Designing a minibinder against a molybdopterin synthase sulfur carrier subunit

The target is the molybdopterin synthase sulfur carrier subunit from the Terrabacteria group. Its binding site combines hydrophobic residues and basic side chains with exposed loop backbone, including a stretch near the C terminus.

Target sequence: MNVTVKLFAQHRAAAGVSELEVGLAAGATARDAVAAVVERFGEIDPRGSMIAVNSRYAKPDQELAESDEVAILPPVSGG

Starting minibinder, 94 residues: MREEMLEVARKLGERLKEEFKDLKAEISLDNGLPVLVLLFPEEGRIALIIDIGLKDGKYYVYYSISSPKIDKEKVREVMKKVLDEFGVDYEIEN

Modelled complex:
């Protein structure tokens, strides 16, 4: 199963790319997509990040489907 | 300057809301770098994300559009106009 992960702010800077495709096991969750990115780019710290799946904020345990788009966004600060 | 970057983000949010009237704007700071998120509040759906970086005195403004209701060329036009008004050196990326 492949999903697209979009990166912003410090994560985009650390990875050197704005998006990448990530291969995951069937039944993988949004948290699994984040973990795969962190493993590939060791400089990324996902703590406190917000996750969006297909343009909607999502919980980390939301299951993903083929070709889903996952965005890793900075934590809401001062909000 | 980080304060100027925040003012650019705030102005972009204002102008984009004028252009695409049904949007709500949120700004987050991550290590002083602003990220502007525009969303449709009644749908709870993100429409557009803009992050602003500064390197060697030049602004790098990245955008990601996730709604077909958002015209890419109009977004670029608004971004250029705002950045020109601030008089900064910039590059717009997608």
């Amino acid at each position: 199963m492949n999903v697209t992960v979009k990166l912003f702010a410090q994560h985009r800077a650390a990875a050197g790319v704005s998006e990448l495709e990530v291969g995951l096991a069937a039944g993988a969750t949004a948290r699994d997509a984040v973990a795969a990115v962190v493993e590939r780019f060791g400089e990324i710290d996902p703590r406190g990040s917000m996750i969006a799946v297909n343009s909607r904020y999502a919980k980390p345990d939301q299951e993903l489907a083929e070709s889903d788009e996952v965005a890793i966004l900075p934590p809401v600060s001062g909000g | 300057m980080r304060e100027e970057m925040l003012e650019v983000a705030r102005k972009l949010g204002e102008r984009l809301k004028e252009e695409f009237k049904d949007l709500k704007a949120e700004i987050s700071l991550d290590n002083g770098l602003p990220v502007l998120v525009l969303l449709f509040p009644e749908e709870g759906r993100i429409a557009l994300i803009i992050d602003i970086g500064l390197k060697d005195g030049k602004y790098y403004v990245y955008y990601s559009i996730s709604s077909p209701k958002i015209d890419k060329e109009k977004v670029r036009e608004v971004m250029k106009k705002v950045l020109d008004e601030f008089g900064v050196d910039y590059e717009i990326e997608n």

Initially, binder V35, I49 and Y62 cover a patch formed by target F8, A9, L73 and P74. Binder D51 and E93 form salt bridges with target R12, and binder I46 pairs backbone to backbone with target S55. All structures and binding effects are computational predictions, not experimental measurements. Each design is made from and compared with the best so far, called the working design.

D30P, D51F and E93I together are predicted to be strongly deleterious. Binder residues 51 and 93 can no longer form salt bridges with target R12, and proline lacks the carboxylate that hydrogen bonded to target Q10. These losses may explain the result, but the complex cannot be modelled reliably.

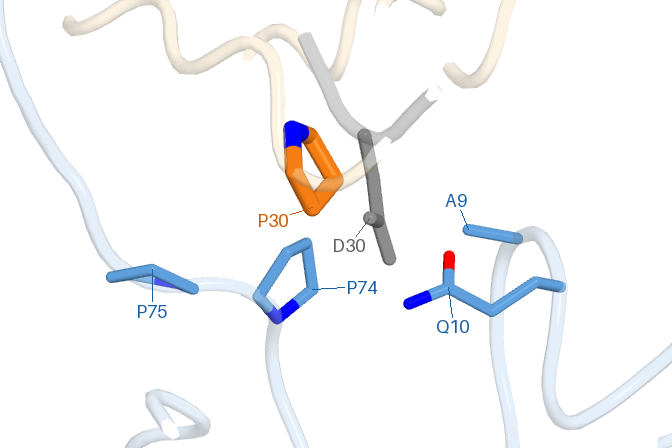
Binder D30P near target A9, Q10 and P74, with the old side chain gray, the new one orange and target residues blue. Each close-up shows one of several predicted models, with close polar atoms joined by dashes; some don't hold up in repeat predictions, and the text doesn't count them.

With E26Y and S28L, computed binding goes down sharply. Binder E26 only grazed target Y57, while binder S28 rested against target P74, where leucine may be too bulky. No dependable binding geometry emerges to test this.

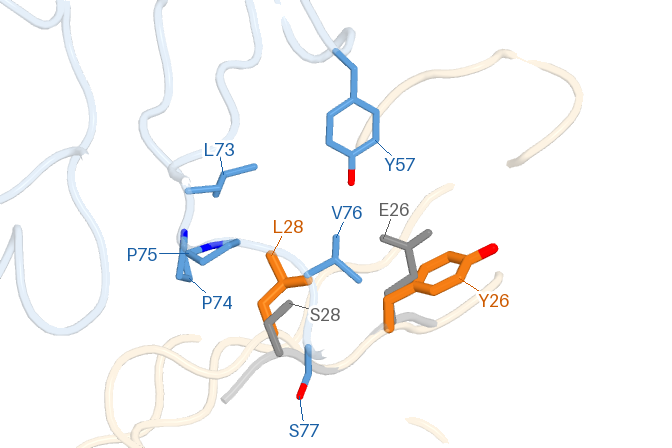
Binder S28L and E26Y beside target Y57 and L73 to S77.

The design with G44S, I46M and D51K is predicted to bind much worse. Its placement is uncertain, but the charge reversal is a plausible cause: lysine would face target R12 where aspartate made a salt bridge. The two loop replacements near target S55 may also contribute.

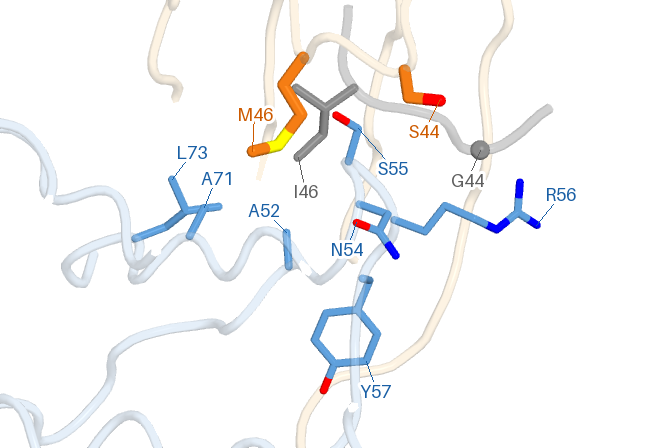
Binder I46M and G44S near target S55, R56 and Y57.

Combining I46S and S64Y is predicted to destabilize the complex. Serine offers less surface than isoleucine to target S55 and Y57, and tyrosine may crowd the spot where binder S64 met target K6 and F8. The new contacts remain unresolved.

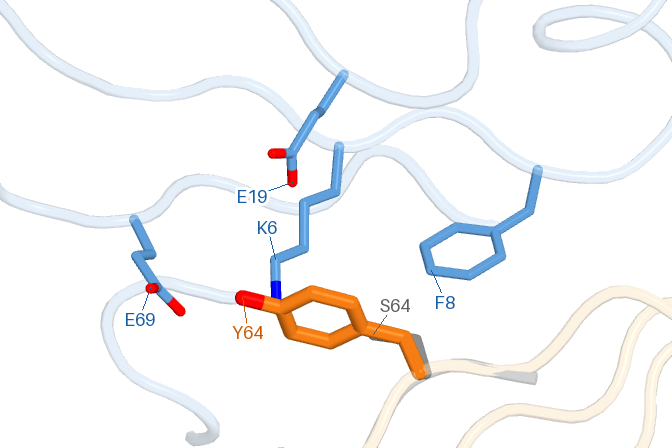
Binder S64Y, overlaid on the earlier design's pose, near target K6 and F8.

D30I, G44D and D51E make the design far less likely to bind, by the model. Binder residue 30 loses its polar group for target Q10. Binder residue 51 keeps its charge, but glutamate may be too long to engage both target R12 and the A9 backbone. With no trustworthy pose, this is tentative.

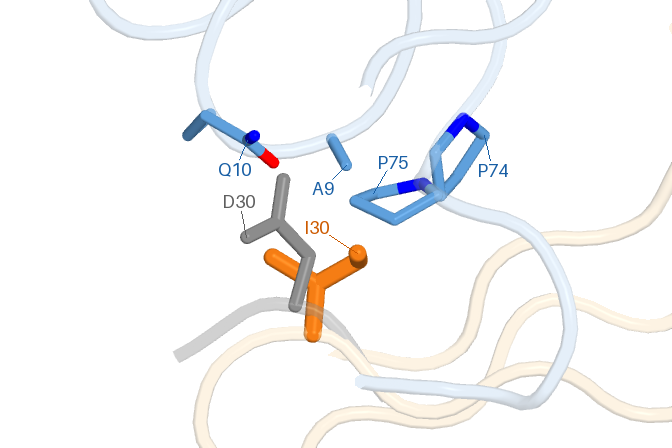
Binder D30I beside target A9, Q10, P74 and P75.

R10K with S28A is predicted to be neutral. Binder residue 10 makes no lasting target contact in either form, and alanine sits against target P74 as serine did, so a small side chain seems sufficient there. The starting sequence remains the working design.

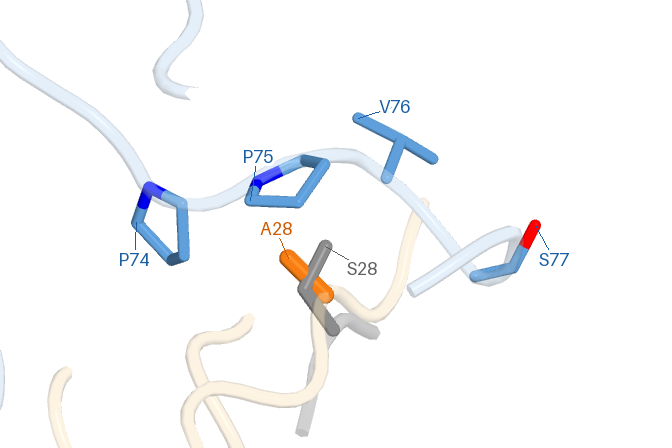
Binder S28A alongside target P74 to S77.

G13A and S64D together are predicted to be beneficial. Binder residue 64 exchanges a hydrogen bond to target K6 for a salt bridge while staying against target F8. The charge pair is a plausible cause, though binder residue 13, which has no stable target contact, could act indirectly. Both replacements enter the working design.

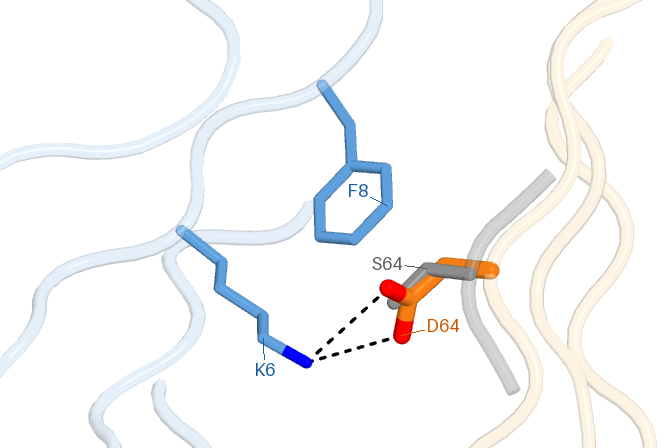
Binder S64D with target K6 and F8.

With D30I, L33Y and E93V, the design is predicted to bind worse. Binder I30 touches target Q10, P74 and P75 but gives up the aspartate's hydrogen bonds to Q10. The bridge from binder residue 93 to target R12 disappears, binder Y62 leaves target F8 and S18, and the new tyrosine finds no steady partner. Nonpolar contact apparently fails to offset these losses.

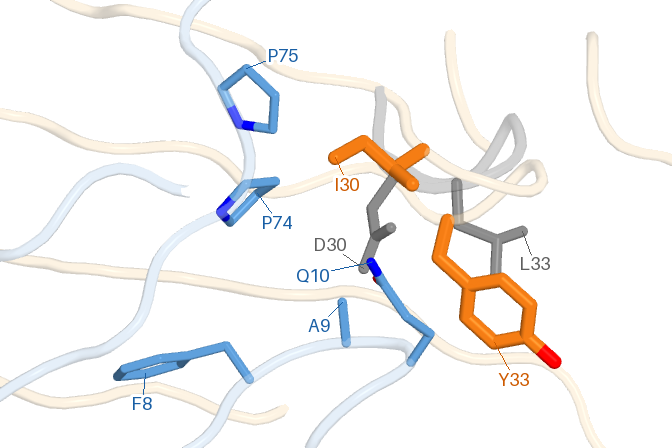
Binder D30I and L33Y near target A9, Q10 and P74.

V35R and S66Q are predicted to destabilize the complex greatly. The contacts do not explain this: arginine keeps valine's contact with target P74, bonds to its backbone and reaches target L73, while glutamine retains a bond to target S55. One possibility is the cost of burying a charge against a hydrophobic patch.

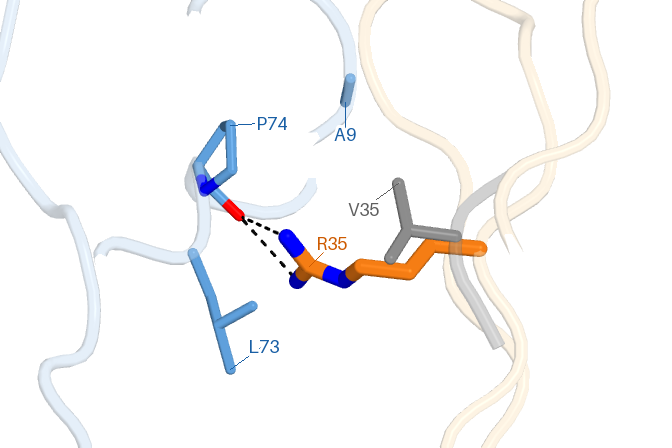
Binder V35R with target A9, L73 and P74.

For I27K with Y62D, computed binding goes down. Binder K27 gains a backbone hydrogen bond with target S77. Binder D62 bridges to target R12, but the ring that covered target F8, R12 and S18 is gone, as is the bridge from binder E93. The added acid appears a poor trade for aromatic packing.

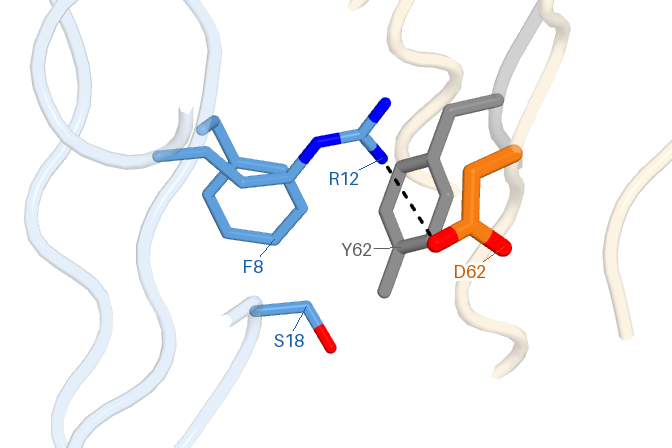
Binder Y62D with target F8, R12 and S18.

The replacements S28L, D51Y and Y62W are predicted to be highly deleterious. All enlarge interface side chains, and they remove the serine hydroxyl near the target P75 backbone and an acid paired with target R12. Crowding and lost polar bonds are both plausible, though the model settles on no clear arrangement.

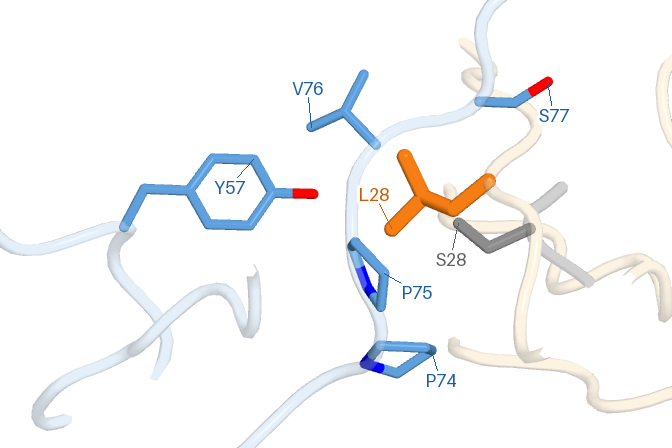
Binder S28L near target Y57 and P74 to S77.

A design carrying E26Y and D64E is less likely to bind, by the model. Binder residue 26 trades a hydrogen bond to target Y57 for contact with target V76. Binder E64 still bridges to target K6 but comes close to target E19, so the longer acid may introduce repulsion.

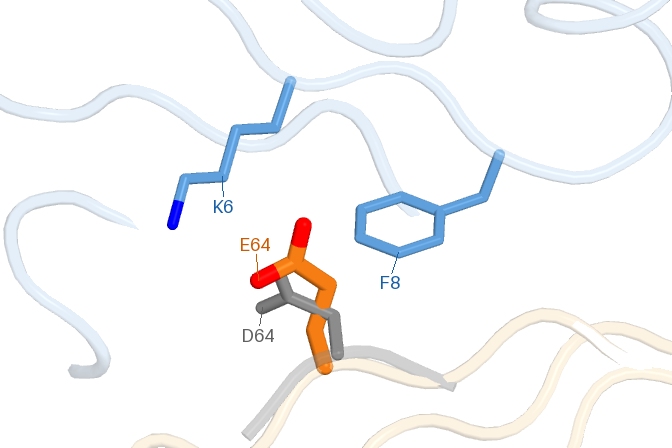
Binder D64E with target K6 and F8.

Together, L29T, I46Y and Y62Q are predicted to be deleterious. Binder residue 29 still only brushes target S77. Binder Y46 keeps the backbone bond to target S55 but shifts from target Y57 to A52. Binder Q62 hydrogen bonds to target R12 without covering F8, while binder I49 loses target L73 and binder E93 loses its salt bridge. Reduced hydrophobic coverage probably contributes.

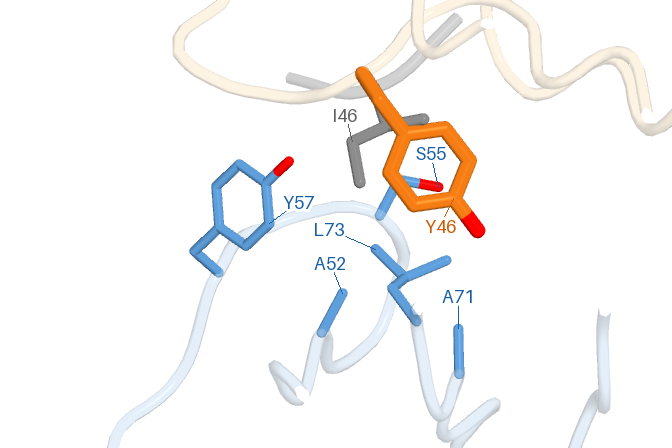
Binder I46Y among target A52, S55, Y57 and L73.

The design with S28I and D51L is predicted to bind far worse. These nonpolar side chains cannot supply the former hydrogen bonds to the backbone of target P75 and A9, or the salt bridge to target R12. Those losses may account for the result, but no reliable complex is obtained.

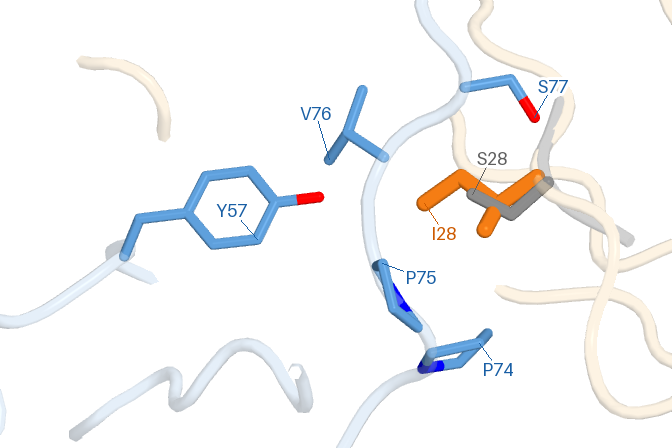
Binder S28I, overlaid on the earlier design's pose, near target P74 to S77.

With L33T and V35M, computed binding goes up sharply. Where valine touched only target P74 in the working design, methionine reaches target F8, A9, L73 and P74, and the threonine adds contact with A9. Binder I27 also pairs with the target S77 backbone, although binder D30 loses some contacts. A flexible, uncharged chain seems to suit this patch better than arginine, but neither replacement is tested alone. Both are carried forward.

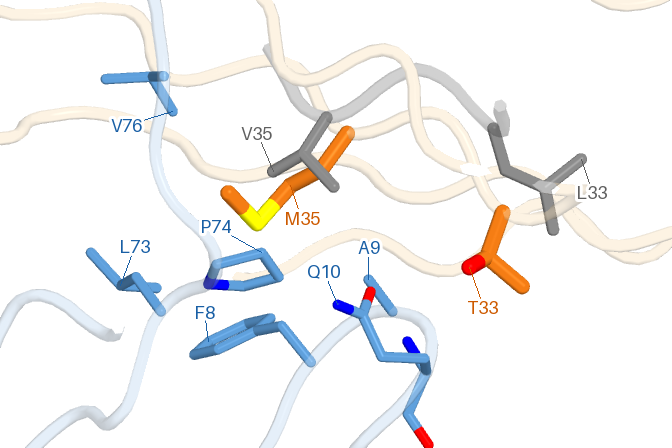
Binder V35M and L33T among target F8, A9, L73 and P74.

E7R, Y62R and V78I yield a design predicted to bind worse. Binder residues 7 and 78 lie in helices and make no persistent target contact. Binder R62 abandons target F8 and S18 and sets a positive charge beside target R12, which loses its bridge to binder E93. Repulsion and lost packing are the likely causes.

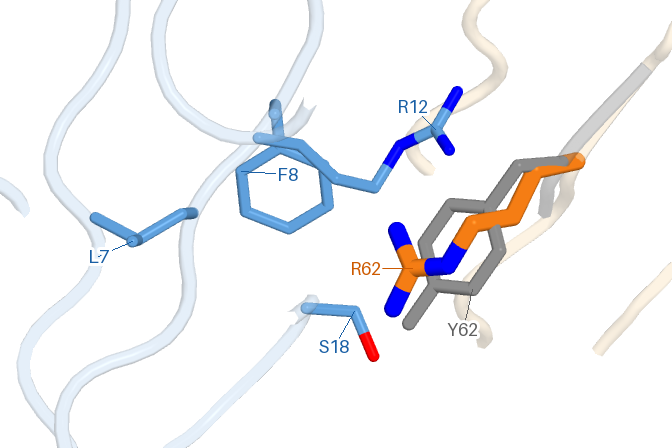
Binder Y62R with target F8, R12 and S18.

M1S, E43D and G53A are predicted to stabilize the complex. Binder D43 keeps the backbone hydrogen bond to target R56 and adds packing and a salt bridge, while binder S66 loses its bond to target S55. The shorter acid may be better placed, though binder residues 1 and 53, which lack steady target contacts, could act indirectly. All three are kept.

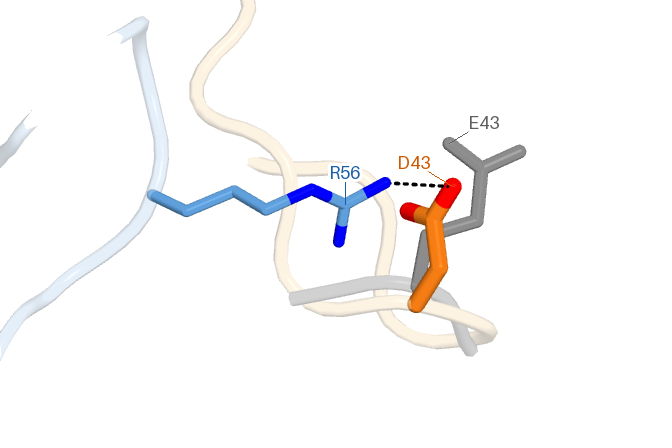
Binder E43D with target R56.

The best design overall carries M1S, G13A, L33T, V35M, E43D, G53A and S64D. It is predicted to bind far better than the start, with a confidently modelled interface.

Final sequence: SREEMLEVARKLAERLKEEFKDLKAEISLDNGTPMLVLLFPEDGRIALIIDIALKDGKYYVYYDISSPKIDKEKVREVMKKVLDEFGVDYEIEN

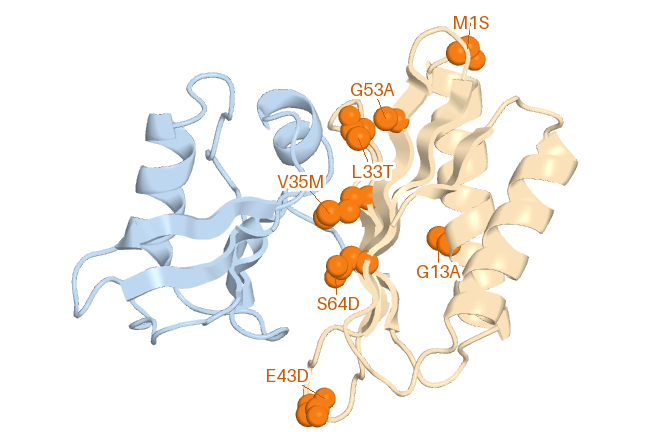
The whole final complex, with the target pale blue, the binder pale orange and side chains that differ from the start as orange spheres.

The predictions favor a hydrophobic center, with binder M35 against target A9, L73 and P74, binder I49 against target F8 and L73, and binder Y62 across target F8, R12 and S18. Around it, they favor acids facing the target's basic residues: binder D51 and E93 at R12, D64 at K6 and D43 at R56. At the edges, binder I46 and I27 pair with the backbone of target S55 and S77, binder T33 meets target A9, and a small serine or alanine suits binder position 28.

The predictions disfavor designs that replace binder D51, Y62 or I46, enlarge residue 28, put arginine at 35, exceed the size of aspartate at 64, or make residues 30 and 93 nonpolar. Because every design changes several residues, each of these single-position preferences is an inference.